# Tuning a minibinder against a UPF0246 protein

The surface this binder covers on HMPREF9225_1069, a UPF0246 protein from Bacillota, is a polar stretch of loops, helices and strands, rich in lysine and arginine with scattered glutamates. The 81-residue binder meets it mainly through helices 2, 3 and 5. All structures and outcomes here are computed, so each verdict on binding is a prediction from a modelled interface, not a measurement.

Target sequence: MKIIFSPSKEMSFQSPYKEATNYSDKTKTIISELKNLNKDEIKNIYKISDKVADEVLNYIDNFYIEESYRAIEMYTGLAFRKFDIDSLNSDEKSYLDEHLVILSAFYGPINPEKLVRPYRLDMNIGIKVDGLSLKNFWKDEFNSAFEDGETILNLASDEFSNLIDRKKFKIYDFDFFEKKDGKLKSHSTISKKSRGLMLNYICRNKIENLEDLKNFNLEGFKFAEELSTESKFTFIKTI

Starting binder: MEELLEFLFNLEDDITDEDIEEFMGVIFGYFFDDEDRDDLKKLSKEQLIELMKKFRDFVRENPNPTPDEFYDAQEKFLMEQ

Computed backbone of the complex, before any changes:
Amino acid sequence: MKIIFSPSKEMSFQSPYKEATNYSDKTKTIISELKNLNKDEIKNIYKISDKVADEVLNYIDNFYIEESYRAIEMYTGLAFRKFDIDSLNSDEKSYLDEHLVILSAFYGPINPEKLVRPYRLDMNIGIKVDGLSLKNFWKDEFNSAFEDGETILNLASDEFSNLIDRKKFKIYDFDFFEKKDGKLKSHSTISKKSRGLMLNYICRNKIENLEDLKNFNLEGFKFAEELSTESKFTFIKTI
Amino acid sequence: MEELLEFLFNLEDDITDEDIEEFMGVIFGYFFDDEDRDDLKKLSKEQLIELMKKFRDFVRENPNPTPDEFYDAQEKFLMEQ
């Protein structure tokens, strides 16, 4: 069983390692394409402001700095903060390392302990790599990261999970809603927070039986059988 | 982050199409991904302008919010739509 998770744009550089990780051939090809872009091309391709484009160019200029970071510590976006790895003991962290796959547009599929360098690249950025979109460039490698018929718990966004062939694997999706005044609401912030909370729950309980996912109750979430299917777990928090 | 906060702080009530474009270009540089973009695309232009004003007012009242404080405000504002 594997759990897939999205990366984050928010990154922390507080715990560097001096060990430089060699880039894979696929990552080196991406680096080469990014280094060929000027500022105006970055702005147009990334659809970002002038000042943000300077930050992207700074990432590109620094791909070969010696410093690296554990992936699970470098990513500090909302889902990773709600996951709260520091709440886990050593056995729960070993479970995480065995089961979590982070899906990166830059590195491909990575485990949480992989040493990585900072980057700015999402899967839907419109660069061409060997004449392919990023999605097509990564498709075969993402689908080779899992055994045929393996169970996959999908805690990633559609941006990344859409690369995974649902015909090859047993994929389980998760929906999270907040109910206010009798109305169900779902938006990106609810989803990101709840994916982090669910990953924490899975690791702390070292889930092996998927029925035990129905007991998820962090922050007042409760399983909603009426909104669930055999391949989808739905949870509702009444506020 | 500093650029987003400065933009929001200085945002006036007469929000133009250029203001909307700059908001999108700055916020997707720091926090927002395609899921956030999809949420914003569901809003009418009037709802998006109202959301931008709510972010402006939040930043004027909280000039140095943490990322978590910003996301909590976003959640609140989206729930009010």

Every swap is in the binder, and each mutant is built on and compared with the best design so far.

1. How does Glu3Phe + Tyr71Arg affect predicted affinity? The effect is neutral, and the starting design stays. In helix 1, Phe3 still touches target Lys51 and removes a negative charge near target Glu55. In helix 5, Arg71 trades a hydrogen bond to target Glu10 for a salt bridge, but sits near the like-charged target Arg81. Gains and costs may cancel.

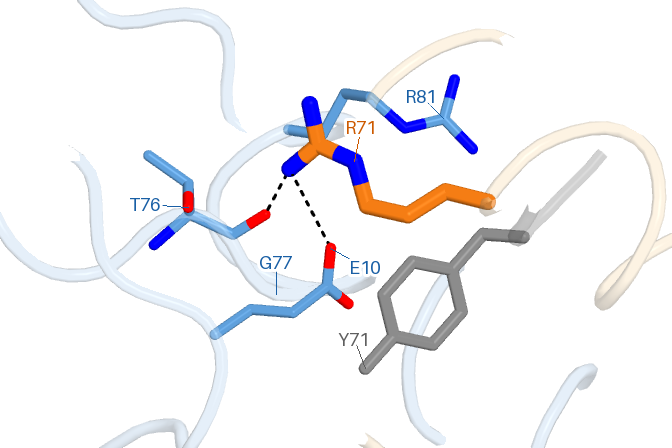
Tyr71Arg near target Glu10 and Arg81, with the old binder overlaid on the new pose, the old side chain gray, the new one orange and target residues blue. Dashes in these pictures mark polar contacts in a single prediction; the text goes by what most predictions agree on, which may be fewer bonds.

2. Does Phe28Glu + Asp68Trp improve predicted binding, or is it a liability? It's a liability. Position 28 in helix 2 keeps its backbone hydrogen bond to target Lys9. Trp68 in helix 5 spreads over target Leu78, Arg81, Lys82 and Lys193, but forfeits aspartate's salt bridge to Arg81. Bulk may be a poor substitute for that pairing, though either swap could be responsible.

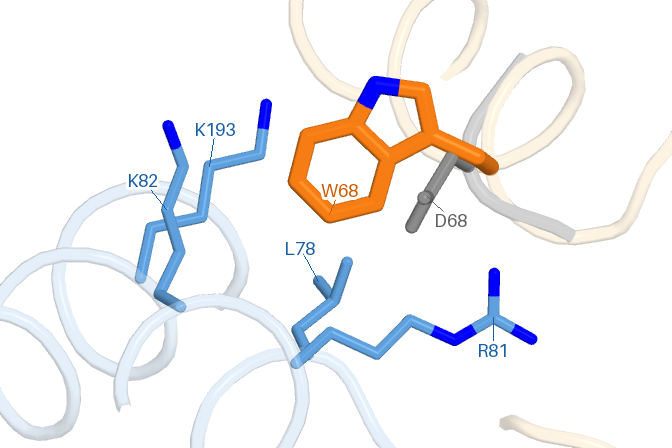
Asp68Trp among target Leu78, Arg81, Lys82 and Lys193.

3. Is Glu35Phe + Glu75Trp tolerated without loss of predicted affinity? No, the loss is large. Glu35 in helix 3 had formed a salt bridge with target Arg195, and Glu75 in helix 5 with target Lys193. Neutral rings can replace neither bridge, but the mutant has no reliable modelled placement, so its contacts cannot be read.

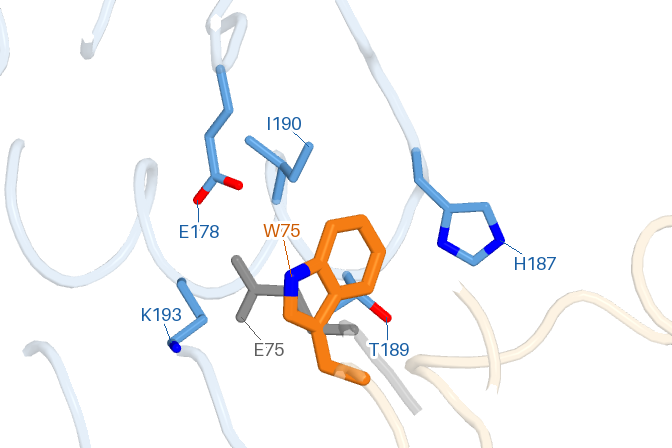
Glu75Trp with target Glu178, His187, Thr189 and Lys193.

4. What is the predicted effect of Asp34Phe + Met79Glu? It is strongly detrimental. Phe34 in helix 3 still touches target Asn124 but cannot keep the hydrogen bond. In helix 5, Glu79 gives up methionine's packing against target Lys180, Lys185 and His187, and brings a negative charge near target Glu178, which probably repels it.

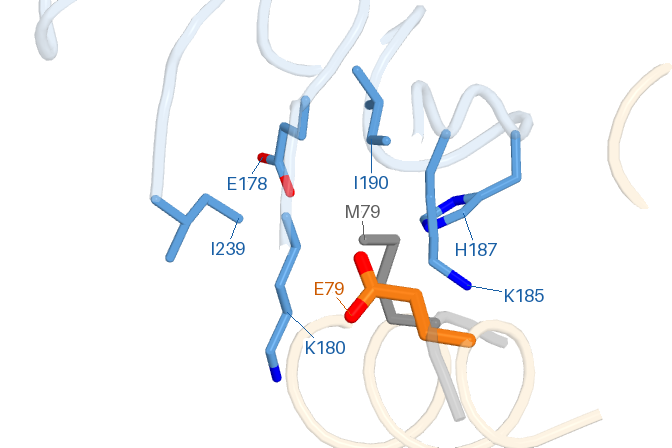
Met79Glu near target Glu178, Lys180, Lys185 and His187.

5. Is Pro67Ser + Glu75His expected to help binding or hinder it? It helps, and this mutant becomes the best design so far. In helix 5, proline only grazed target Glu10 and Arg81, whereas Ser67 hydrogen-bonds to both. His75 gives up the salt bridge to target Lys193 but replaces a like-charge encounter with target Glu178 by a hydrogen bond. Either swap could supply the gain.

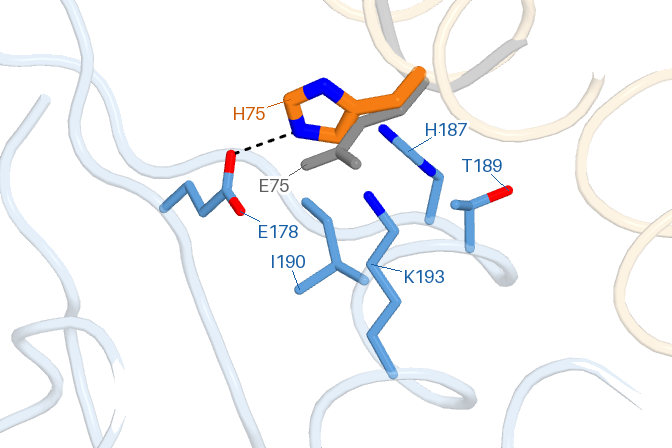
Glu75His near target Glu178, His187, Thr189 and Lys193.

6. Does predicted affinity survive Gly25Pro + His75Gln? No, it falls sharply, and the binder shifts position. Gly25 in helix 2 had a backbone hydrogen bond with target Ser49, which is lost with proline, a residue lacking an amide hydrogen. Gln75 bonds to target Thr189 instead of Glu178. The binder's backbone bonds to target Lys9 also disappear, suggesting a widely disturbed fit.

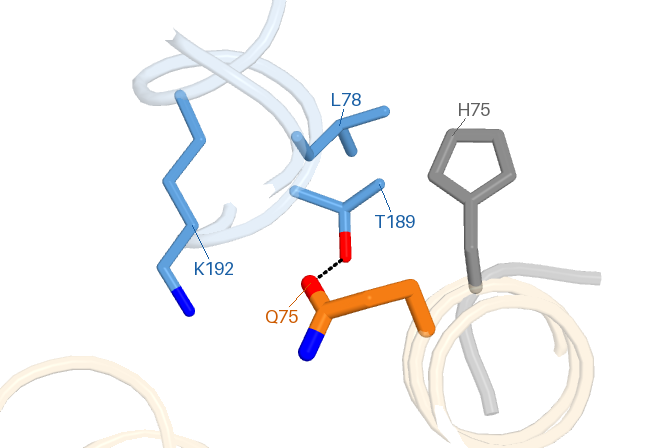
His75Gln near target Leu78, Thr189 and Lys192, with the old binder overlaid on the new pose.

7. Is Tyr30Ile + Ser67Tyr predicted to be enhancing, neutral or detrimental? It is neutral, and is not kept. Ile30 in helix 2 loses tyrosine's contacts with target Val52 and Glu55. Tyr67 leans against target Glu10 without serine's hydrogen bonds, while binder Tyr71 regains a bond to that glutamate. The contacts do not fully explain why so little changes.

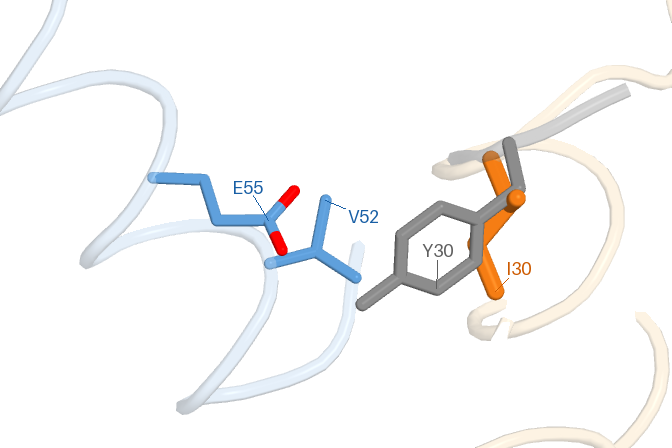
Tyr30Ile beside target Val52 and Glu55.

8. Does Val26Ile + Met79Tyr improve modelled binding, or count against it? It improves binding, and both swaps join the best design so far. Ile26 in helix 2, like valine, only brushes target Ser49 and Val52. Tyr79 keeps contact with target Lys180 and Lys185, reaches Ile239 and hydrogen-bonds to Glu178, while binder His75 gains a bond to target Lys193. The contacts point toward tyrosine, though neither swap is tested alone.

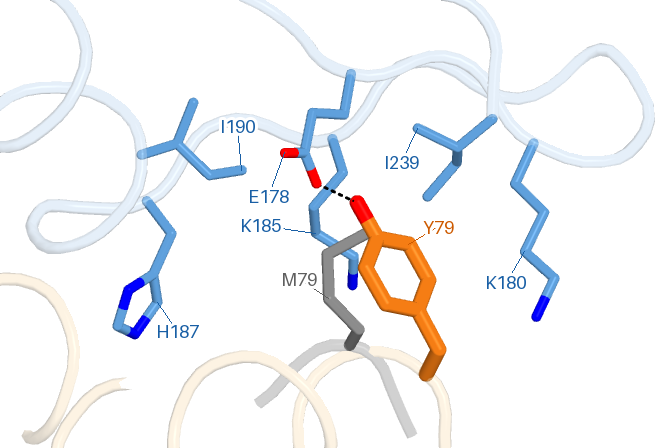
Met79Tyr among target Glu178, Lys180, Lys185 and Ile239.

9. Is Glu35Asp + Tyr79Ser tolerated in the prediction? Yes, with affinity about unchanged, so the best design so far stands. The shorter Asp35 preserves the salt bridge to target Arg195. Ser79 loses the ring's contacts but hydrogen-bonds to target His187 and, through a backbone bond, to Lys185. These new links may compensate.

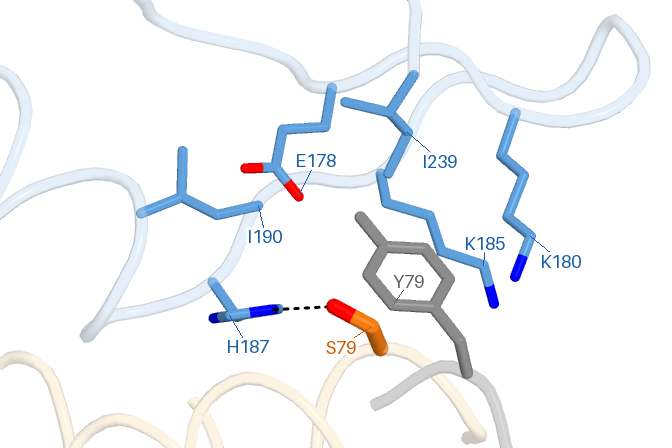
Tyr79Ser near target Glu178, Lys185 and His187.

10. Which way does Phe28Leu + Tyr79Met move predicted affinity? It moves it down. Leu28 keeps the backbone bond to target Lys9. Met79 still lies against target Lys180 and Lys185 but loses Glu178 and Ile239. Unlike tyrosine and serine, it has no hydroxyl, which may matter. Both mutants lacking Phe28 also fare worse, so that ring might support the binder's own fold.

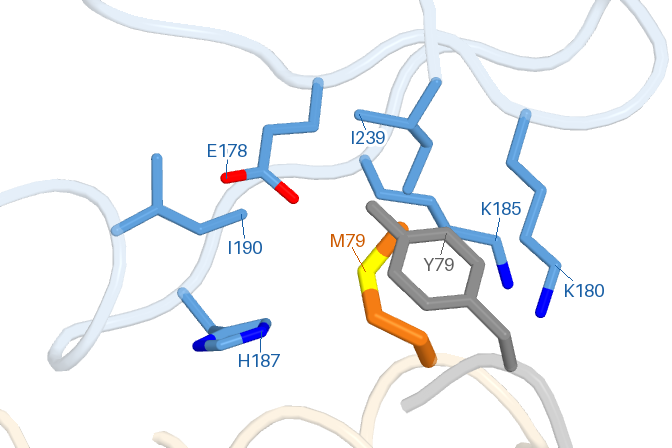
Tyr79Met near target Glu178, Lys180, Lys185 and Ile239.

11. Is Ile26Tyr + Phe31Trp a predicted asset or a liability? It's a liability. Tyr26 adds contact with target Ser49 and Val52, and Trp31 in helix 2 rests against target Glu10 as phenylalanine did. Elsewhere, binder Gly29 loses its backbone bond to target Arg120, and binder Asp72 its salt bridge to target Lys193. The larger rings may unsettle the fit.

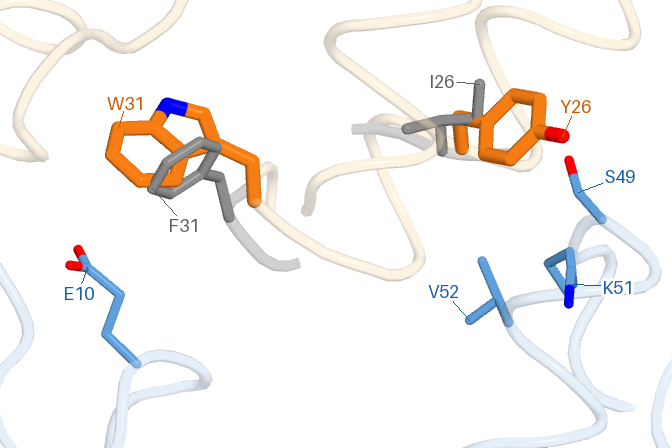
Ile26Tyr + Phe31Trp near target Glu10, Ser49, Lys51 and Val52.

12. Can the binder take Glu35Ser + Asp39Leu without losing predicted affinity? No, it loses a great deal, and no dependable bound arrangement emerges. Glu35 had paired with target Arg195, while Asp39, also in helix 3, touched target His187 and hydrogen-bonded to Ser188. Serine lacks the charge and leucine the polar atoms, which plausibly weakens this helix's hold.

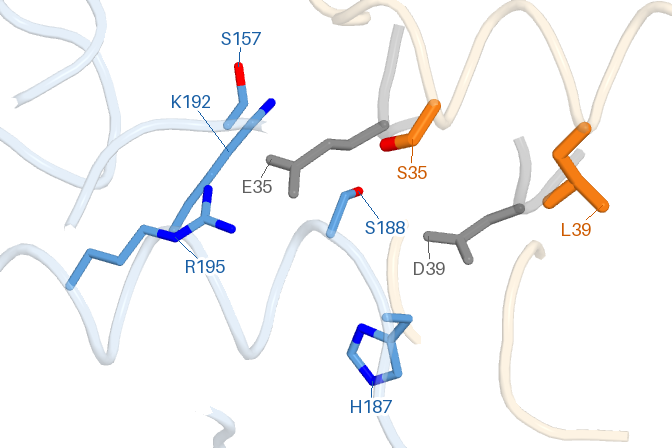
Glu35Ser + Asp39Leu with target Ser157, His187, Ser188 and Arg195.

13. How should the predicted effect of Phe31Asn + Glu35Ala be classed? It is highly detrimental. Asn31 still touches target Glu10, but Ala35 loses target Ser157 and the Arg195 salt bridge. Every mutant that removes the acid at 35 fares far worse, while the one with aspartate holds level. That suggests the charge matters, although each carries another swap.

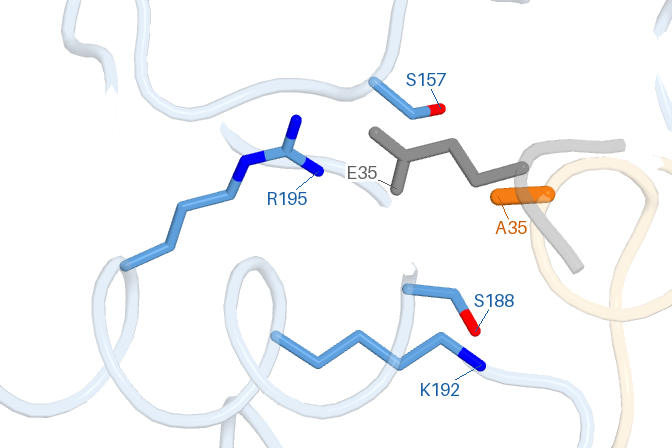
Glu35Ala near target Ser157, Ser188 and Arg195.

14. Does Gly29Tyr + Asp33Glu strengthen or weaken predicted binding? It weakens it. Tyr29 in helix 2 keeps the backbone bond to target Arg120 and adds broad contact around target Ile48, Val52 and Glu55, but binder Gly25 loses its bond to target Ser49. In the following loop, Glu33 loses aspartate's salt bridge to target Lys192 and approaches the like-charged Glu159. The added packing apparently fails to cover these costs.

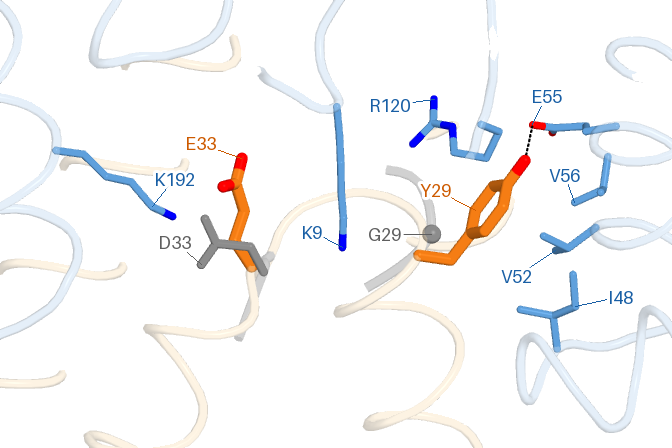
Gly29Tyr + Asp33Glu among target Lys9, Ile48, Val52, Glu55, Arg120 and Lys192.

15. Is Gly29Asp + Ser67Ala tolerated without a predicted cost? No, the cost is large. Asp29 retains the backbone bond to target Arg120 but sets a charge against the nonpolar target Val52. As with tyrosine here, the Gly25 bond to target Ser49 disappears, hinting that a side chain at 29 displaces helix 2. Ala67 also loses serine's hydrogen bonds to target Glu10 and Arg81.

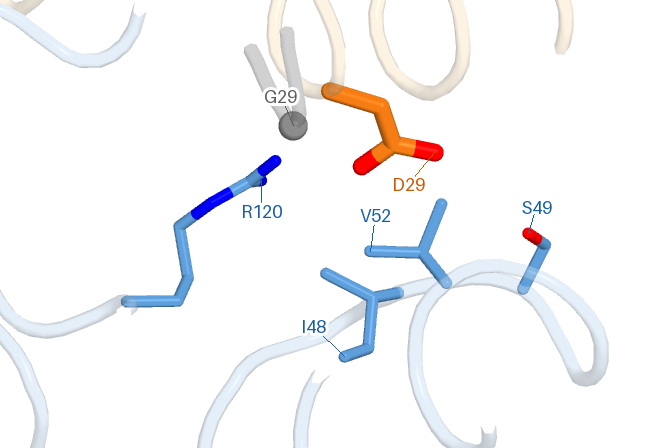
Gly29Asp near target Ile48, Ser49, Val52 and Arg120.

16. What does Ser67Gln + Asp72Glu do to computed affinity? It lowers it. Gln67 preserves the hydrogen bonds to target Glu10 and Arg81. Glu72 in helix 5 loses the salt bridge to target Lys193 and finds no lasting partner. That makes it the likelier cause, and suggests that an acid's length can matter as well as its charge.

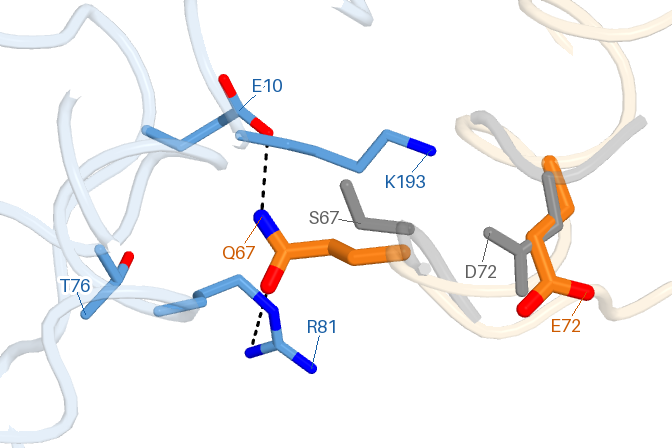
Ser67Gln + Asp72Glu near target Glu10, Arg81 and Lys193.

17. Does Phe31Tyr + Tyr79Ser improve predicted binding, or is it a liability? Neither; it's neutral, and is not adopted. Tyr31 makes only faint contact with target Lys9 and Glu10. Ser79 again hydrogen-bonds to target Lys185 and His187, supporting the idea that a small polar residue can stand in for tyrosine here.

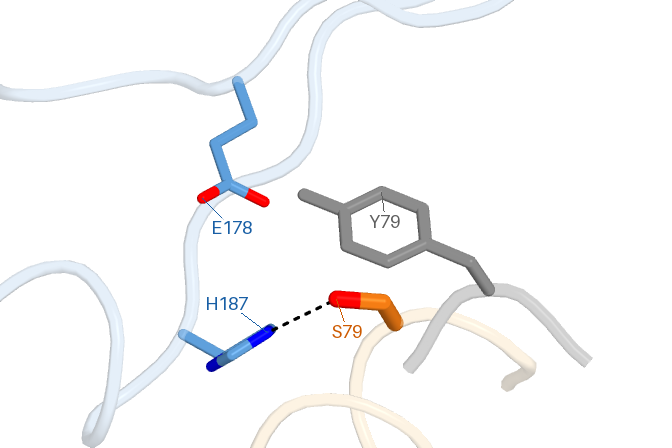
Tyr79Ser near target Glu178 and His187, with the old binder overlaid on the new pose.

The best design overall is mutant 8, carrying Val26Ile + Pro67Ser + Glu75His + Met79Tyr. It is predicted to bind far better than the starting design, and its interface is modelled with confidence.

Final binder: MEELLEFLFNLEDDITDEDIEEFMGIIFGYFFDDEDRDDLKKLSKEQLIELMKKFRDFVRENPNPTSDEFYDAQHKFLYEQ

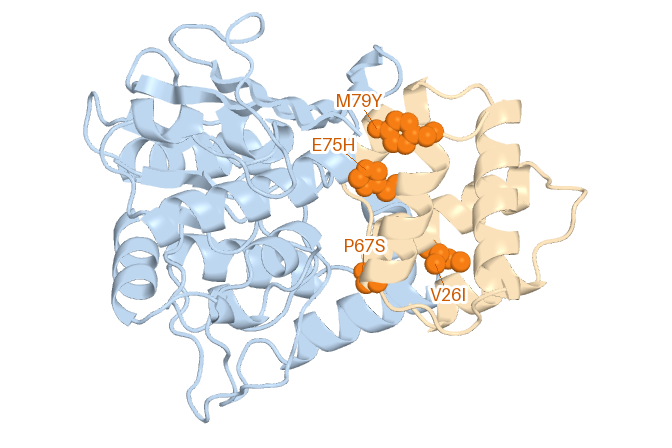
The final complex, with the target pale blue, the binder pale orange and side chains that differ from the start shown as orange spheres.

What does this target want from a binder? With the caution that swaps came in pairs, the predictions favor acids facing its basic residues: Glu or Asp at binder position 35 for target Arg195, and Asp at 33 and 36 for Lys192, at 68 for Arg81 and at 72 for Lys193. Binder Asp34 and Asp39 supply hydrogen bonds to target Asn124 and Ser188.

Near target Glu178, they favor hydrogen-bonding side chains over acids, with His at binder position 75 and Tyr or Ser at 79. Ser suits 67, although a mutant with Tyr there holds level. In helix 2, which bonds through its backbone to target Lys9, Ser49 and Arg120, they favor Gly at 25 and 29, Phe at 28, and Phe or Tyr at 31. They disfavor removing the acid at 35, lengthening the aspartates at 33 and 72, and adding bulk at the expense of backbone bonds or salt bridges.